Substitutions in a minibinder against a DUF2529 protein

The target is a DUF2529 domain-containing protein from Bacillaceae, and the binder is a 68-residue miniprotein. All structures here are computed, and every binding verdict is a prediction drawn from a modelled interface, not a measurement.

Target sequence: MLKIFSTQVSGLLKAISDKEEQSIEESSRLLAHTVLSEGTVYFKGFGEMEAVVSEALFGENKFRRGAEFTDASWEELLPVDSVVVASRFADDFEALDFCKKVKEHADCYVILLGGRRKEAVLETTADIVIDTKAARGLVPLDDGSRIGVPSGLTALFAYYALFLTTEEILEEYDEE

Starting design: GDDDDDDDDDERERRLARLRFKLAMLQTFLVKFKAAVPKLSGKKKEKYEEQIEVQEELIAETKEKLAQ

Predicted structure:
Amino acid sequence: MLKIFSTQVSGLLKAISDKEEQSIEESSRLLAHTVLSEGTVYFKGFGEMEAVVSEALFGENKFRRGAEFTDASWEELLPVDSVVVASRFADDFEALDFCKKVKEHADCYVILLGGRRKEAVLETTADIVIDTKAARGLVPLDDGSRIGVPSGLTALFAYYALFLTTEEILEEYDEE
Amino acid sequence: GDDDDDDDDDERERRLARLRFKLAMLQTFLVKFKAAVPKLSGKKKEKYEEQIEVQEELIAETKEKLAQ
Repeated sequence: MLKIFSTQVSGLLKAISDKEEQSIEESSRLLAHTVLSEGTVYFKGFGEMEAVVSEALFGENKFRRGAEFTDASWEELLPVDSVVVASRFADDFEALDFCKKVKEHADCYVILLGGRRKEAVLETTADIVIDTKAARGLVPLDDGSRIGVPSGLTALFAYYALFLTTEEILEEYDEE
Repeated sequence: GDDDDDDDDDERERRLARLRFKLAMLQTFLVKFKAAVPKLSGKKKEKYEEQIEVQEELIAETKEKLAQ
């Protein structure tokens, strides 16, 4: 099981680097706009996606001007702010509903990290969706079911891609 | 070119381009905030007004850097 999982997840990380390059770059430019305007970059995670929030706030790769999105954040939310929403799947109802409420409340930037399960157009109010490529379990079982959904791992990788790309953009302005 | 004056001019033009982009972005946000304020009240209006002050300070700072 581990060898199959390891090989498959490595392929997904490469796919994110290769196929989500544009969405990562565009997202990082929006996040940089927030930072340059002294706004706040909020992080909201559903379930195991709280790992993304923990990395952004308490890890070695803290996001500039990062904060956790809480109930109190609604009163603080401004159009210069950004909200990074992490969900297991990009079409999870809770995440889509949250993105809609954020856009209605302040019309700020909203970036959704989640695995796309369908090739059809995802209907969302998020400004950008980054496909974390975690659509199903990577390890088949004898009964035809699958286990090892890599959502936490691939979401963290997408977070690191955003962190590094945004830092690269901001460093151009820091030397001013 | 390959002398110091040409390299300085190129770096200065890149720096000015970055500062002009930042200025345009800050001014766009300022317009957005000012358009929203008349429809707001209470704490939310105060937050928007506070951010307008921040945007105006950043704009002024960026304009000063452009003059250098």

The binder meets the target with two helices. On the first, Arg15, Arg18 and Lys22 face the target's Glu172, Tyr173 and Glu176, while Phe21 and Met25 lie against its His33. Further along, the binder's Phe29 and Phe33 cover a patch around the target's Pro79 and Val80. The second helix adds Tyr48 and Gln51 beside that patch and pairs Lys47 with the target's Glu76. Each step makes substitutions in the running best, initially this design.

Problem: Does L26V + Q55E reduce the binder's predicted affinity for the target?

Solution: Yes, it seems to decrease. Leu26 rests against the target's Ser37, whereas the shorter valine only grazes the target's His33. Glu55 gains a hydrogen bond to that serine, but the binder moves, and its Phe21 and Phe29 lose contacts. The new bond apparently cannot repay the lost packing, though neither substitution can be blamed alone.

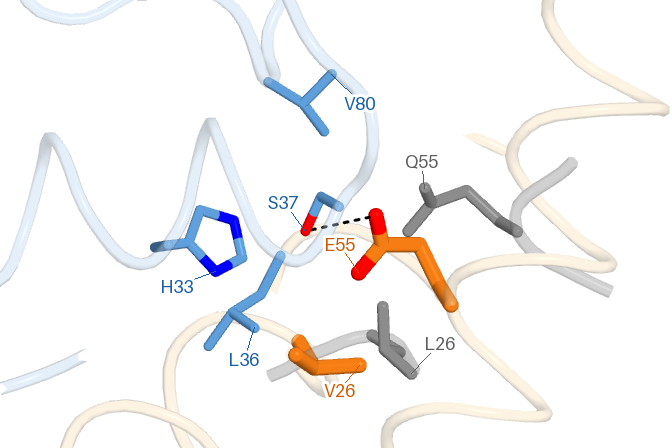
L26V and Q55E near the target's His33, Leu36, Ser37 and Val80, with old side chains gray, new ones orange and target residues blue. Each close-up shows one of several predicted models, with close polar atoms joined by dashes; the text counts only contacts that most of the models share.

Problem: Is F29L + Q51N predicted to be harmful or helpful to the complex?

Solution: Very harmful. In the running best, Phe29 touches the target's Ser37, Val80 and Tyr109, and Gln51 hydrogen bonds to the backbone of that serine. Both replacements are smaller and may fall short of these partners. The variant cannot be placed reliably on the target, so its contacts are unknown.

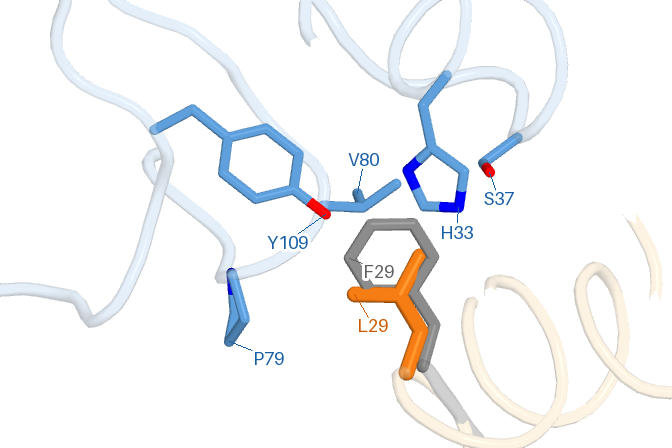
F29L with the target's His33, Ser37, Pro79, Val80 and Tyr109.

Problem: If F33Y + K47Y were the only difference from the running best, would predicted binding remain the same?

Solution: No, it would fall sharply. Phe33 sits on the target's nonpolar Leu78, Pro79 and Val80, where an added hydroxyl could be hard to accommodate. Tyrosine at 47 also removes the charge that pairs with the target's Glu76. No trustworthy arrangement emerges, and either change could be responsible.

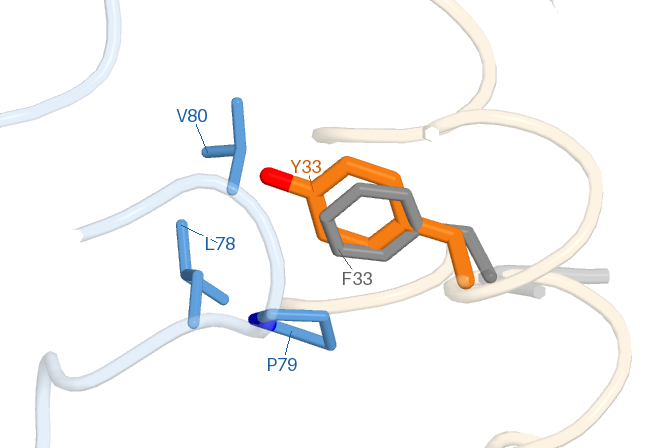
F33Y beside the target's Leu78, Pro79 and Val80.

Problem: How is the F29Y variant expected to bind compared with the running best?

Solution: More weakly. Tyr29 keeps the contacts with the target's Ser37 and Val80 but loses the one with its Tyr109. Only a hydroxyl is added, which suggests that this largely nonpolar spot has little use for a polar tip.

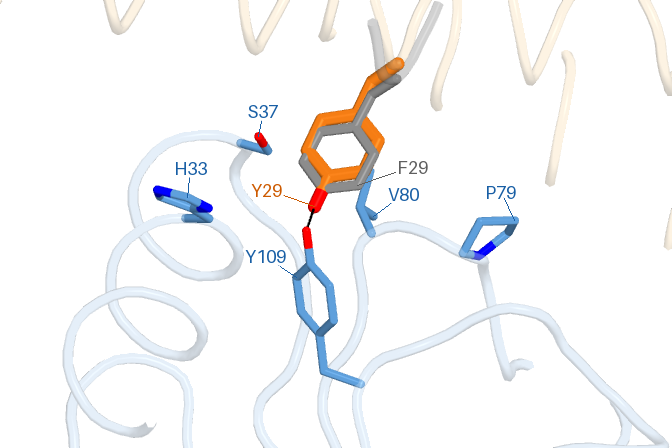
F29Y among the target's His33, Ser37, Pro79, Val80 and Tyr109.

Problem: Is the F21G + K44R variant predicted to be better, worse or the same for binding?

Solution: Better. Glycine gives up Phe21's contact with the target's His33. Lys44 hydrogen bonds to the backbone of the target's His105, whereas arginine reaches the backbones of its Glu75 and Leu77. Arginine's broad, hydrogen-donating tip suits exposed carbonyls, and removing the ring may make room, but their shares cannot be separated. Both substitutions are carried forward.

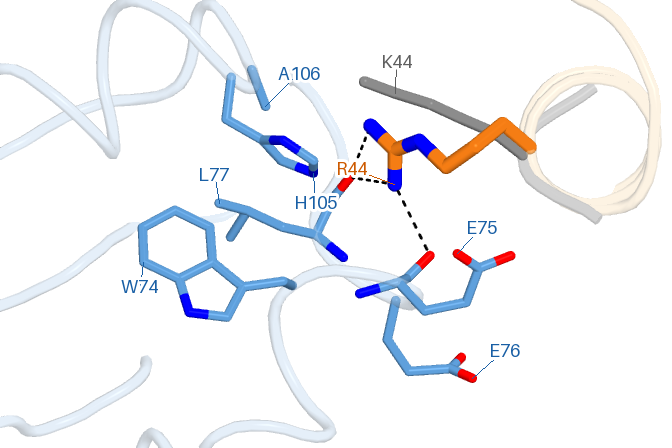
K44R near the target's Glu75, Glu76, Leu77 and His105.

Problem: If K22L went into the binder, would the modelled complex be more or less stable?

Solution: More stable. Lys22 lies against the target's Tyr173, while leucine also engages its His33 and Leu36, plausibly because a branched, nonpolar side chain fits well among them. The binder settles differently too. Its Arg18 leaves Tyr173, its Arg14 forms salt bridges with the target's Glu168 and Glu172, and its Arg15 bonds to the backbone of Glu172. K22L joins the running best.

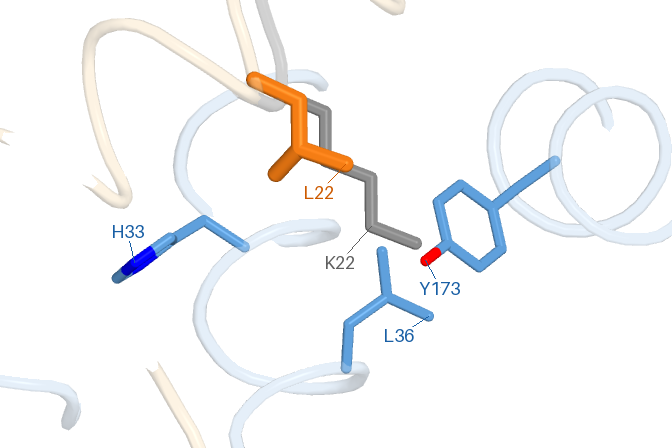
K22L with the target's His33, Leu36 and Tyr173, the old binder laid onto the new pose.

Problem: Does R18K + L22N reduce the binder's predicted affinity?

Solution: Yes, it seems to drop steeply. Arg18 forms salt bridges with the target's Glu25, Glu168 and Glu172. Lysine keeps the charge but makes none of these bridges. Polar Asn22 gives up leucine's packing and only brushes the target's Arg29 and Tyr173. The binder's Arg14 loses its bridges as well, so this whole end of the interface appears to loosen.

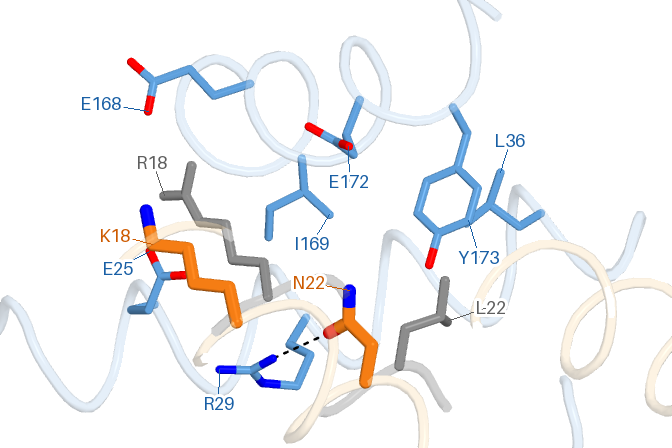
R18K and L22N near the target's Glu25, Arg29, Leu36, Glu168, Glu172 and Tyr173.

Problem: Is F29Y + V54K expected to harm or help the complex?

Solution: To harm it. This time Tyr29 keeps all of phenylalanine's partners and adds a hydrogen bond to the backbone of the target's Pro79. Lys54, like valine, touches the target's Ser37, and it adds a salt bridge with the neighbouring Glu38. These contacts do not explain the decline, although polar groups do pay a price for leaving water.

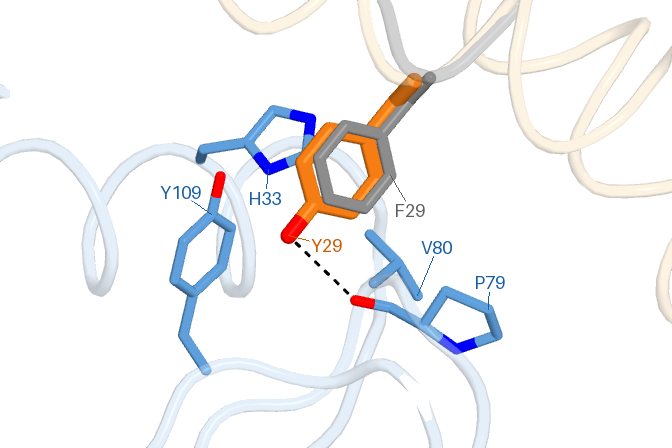
F29Y with the target's His33, Pro79, Val80 and Tyr109.

Problem: If R14Y were the only difference from the running best, would predicted binding remain the same?

Solution: Yes, roughly. Tyrosine trades Arg14's salt bridges with the target's Glu168 and Glu172 for a hydrogen bond to its Glu25, and the binder's Arg15 loses its bonds to the target's backbone. Those links seem replaceable, perhaps because Arg18 still serves this acidic patch. The running best keeps Arg14.

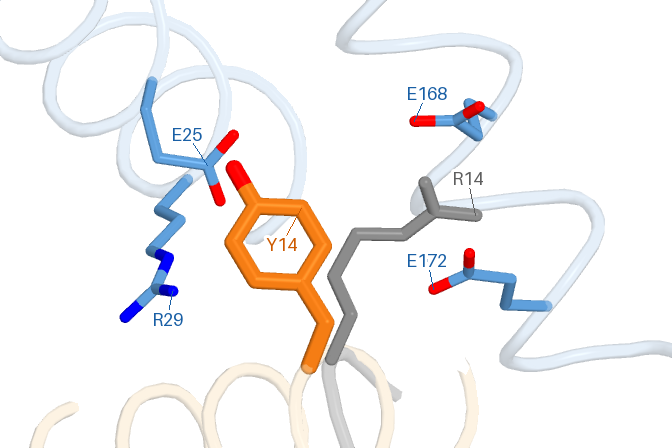
R14Y near the target's Glu25, Arg29, Glu168 and Glu172.

Problem: How does the T28L variant bind in the model, compared with the running best?

Solution: Much as the running best does. Thr28 has no consistent partner on the target, and leucine only skims the target's Tyr109. So little nonpolar surface is probably buried that it makes no difference. The substitution is not kept.

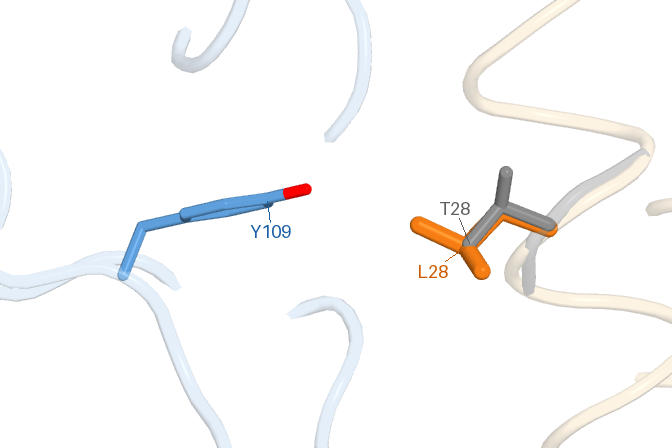
T28L beside the target's Tyr109.

Problem: Is the L58N variant better, worse or the same for predicted binding?

Solution: About the same. Leu58 leans on the target's Leu36, and asparagine hydrogen bonds to that residue's backbone instead. Meanwhile the binder's Lys32 gains contact with the target's Pro79, and its Glu61 loses a bond to the target's Tyr173. The exchanges appear to balance, and Leu58 stays.

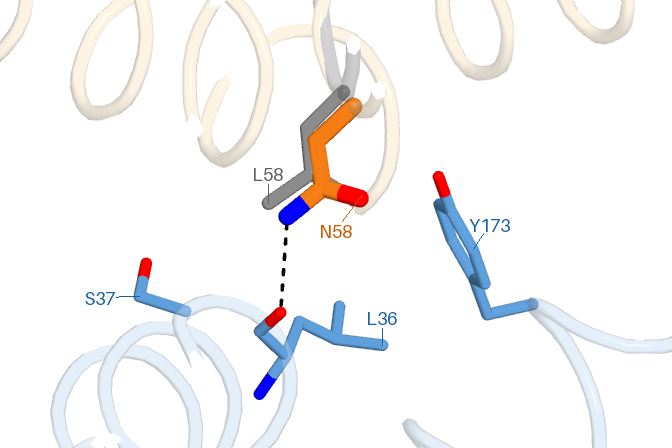
L58N near the target's Leu36, Ser37 and Tyr173.

Problem: If G21E + F29Y went into the binder, would the modelled complex be more or less stable?

Solution: About equally stable. Glu21 reaches the target's Arg29, which glycine does not, and Tyr29 again bonds to the backbone of the target's Pro79. A glutamate beside a positive residue might offset a cost from the tyrosine, but G21E is not tested alone. Neither is carried forward.

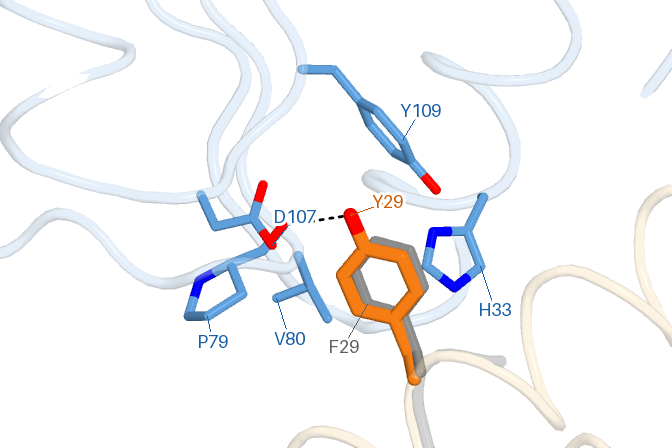
F29Y among the target's His33, Pro79, Val80, Asp107 and Tyr109.

Problem: Does E11A + R15T reduce the binder's predicted affinity?

Solution: No, it seems steady. Position 11 has no lasting target contact as either residue. Thr15 loses arginine's salt bridge with the target's Glu175, yet hydrogen bonds to its Glu172 and touches its Glu176. A small polar side chain apparently suffices beside this acidic tail. The running best is unchanged.

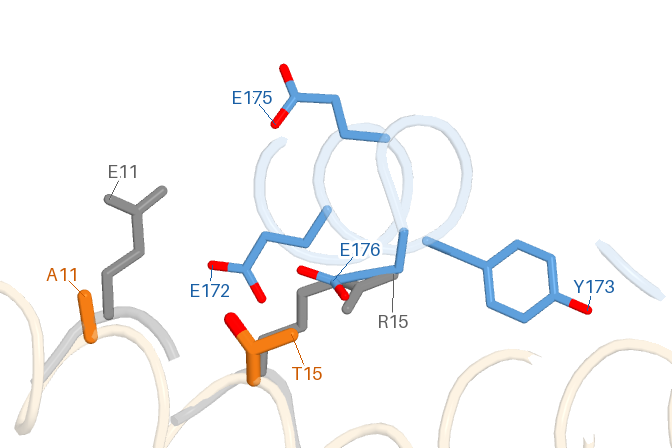
R15T and E11A with the target's Glu172, Tyr173, Glu175 and Glu176.

Problem: Is K47R predicted to be harmful or helpful to the complex?

Solution: Neither; it is roughly neutral. Both side chains form a salt bridge with the target's Glu76 and lie against its Leu78. Arginine adds a bond to the glutamate's backbone without evident benefit, suggesting that either long, positive residue does the job. Lys47 remains.

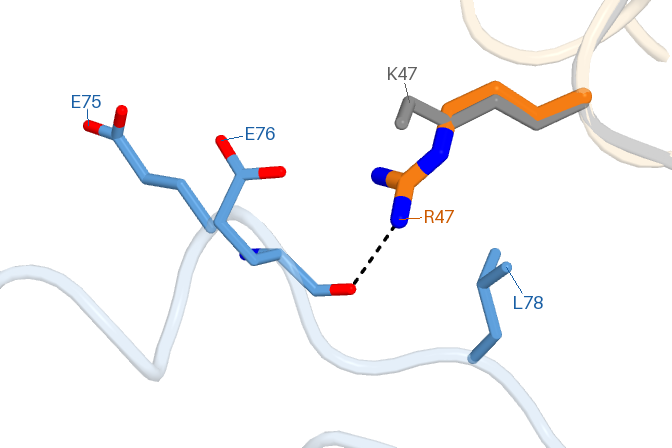
K47R near the target's Glu75, Glu76 and Leu78.

Problem: If R18A + K32L were the only difference from the running best, would predicted binding remain the same?

Solution: No, it would decrease. Alanine cannot make Arg18's salt bridges, and Leu32 swaps lysine's bridge with the target's Asp107 for nonpolar contact with its Pro79. The binder's Arg14 also lets go of the target's Glu168. Losing charge pairs at both ends of the interface is the likely cause, though their separate costs are unknown.

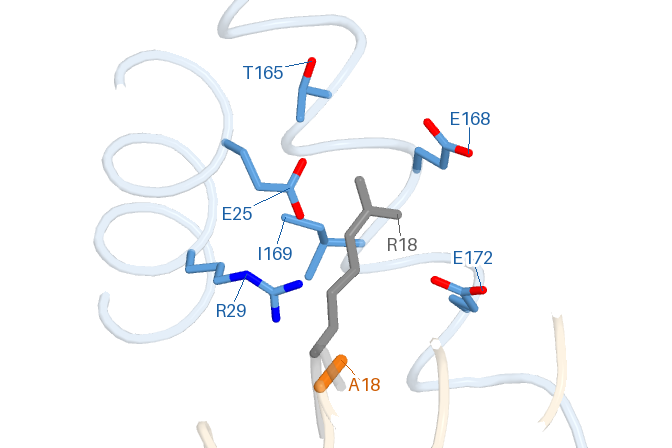
R18A facing the target's Glu25, Arg29, Glu168, Ile169 and Glu172.

Problem: How is the L22K + F33L variant expected to bind compared with the running best?

Solution: About as well. Lys22 keeps contact with the target's Leu36 and Tyr173 but not its His33, and Leu33 holds the target's Pro79 but not its Val80. The binder repositions, with Arg18 returning to the target's Tyr173 and Arg14 losing its bridges. Given the earlier gain from K22L, the contacts do not explain this tie, and leucine's advantage may depend on context. Neither substitution is kept.

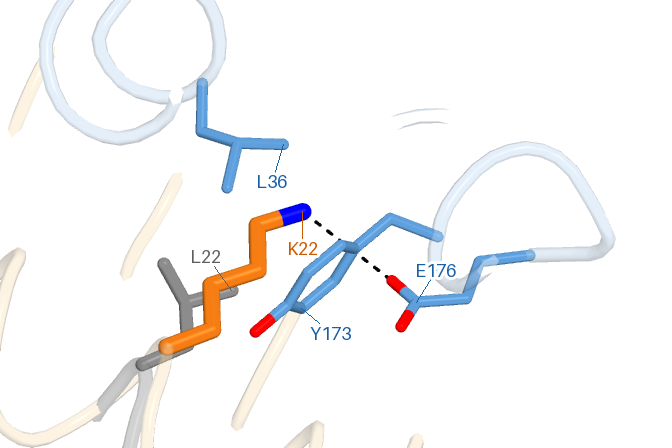
L22K with the target's Leu36, Tyr173 and Glu176, the old binder laid onto the new pose.

The overall best design carries F21G + K22L + K44R. It is predicted to bind far better than the start, with a confidently modelled interface.

Final design: GDDDDDDDDDERERRLARLRGLLAMLQTFLVKFKAAVPKLSGKRKEKYEEQIEVQEELIAETKEKLAQ

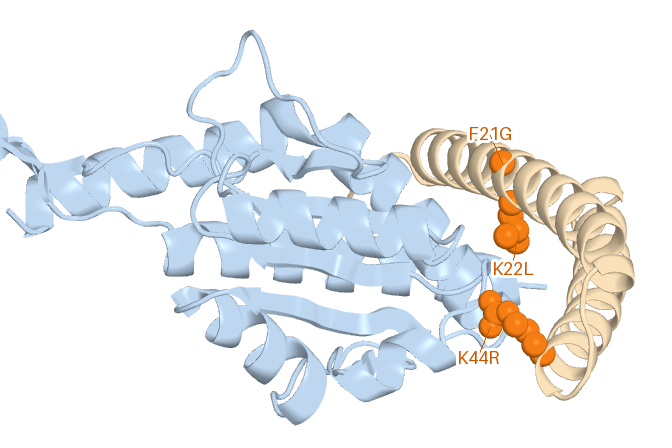
The final complex, with the target pale blue, the binder pale orange and the side chains that differ from the start as orange spheres.

The predictions favor a nonpolar centre flanked by positive charges. Binder position 22 does well with leucine against the target's His33, Leu36 and Tyr173. Position 29 favors phenylalanine over the target's Pro79, Val80 and Tyr109, with a nonpolar neighbour at 33 and Gln51 reaching the backbone of the target's Ser37. On the flanks, the favored design has Arg18 at the target's Glu25, Glu168 and Glu172, Lys32 at its Asp107, and lysine or arginine at 47 for its Glu76. Arg44, paired with a glycine at 21, bonds to the backbone of the target's Leu77. Binder positions 11, 14, 15, 28 and 58 tolerate the changes tried.

The predictions discourage tyrosine at 29, which never improves a design. They also argue against replacing Arg18, shortening Leu26, Phe29 or Gln51, and putting asparagine at 22 or tyrosine at 33 and 47, although these warnings all come from paired substitutions. An extra hydrogen bond or salt bridge does not by itself promise tighter predicted binding to this target.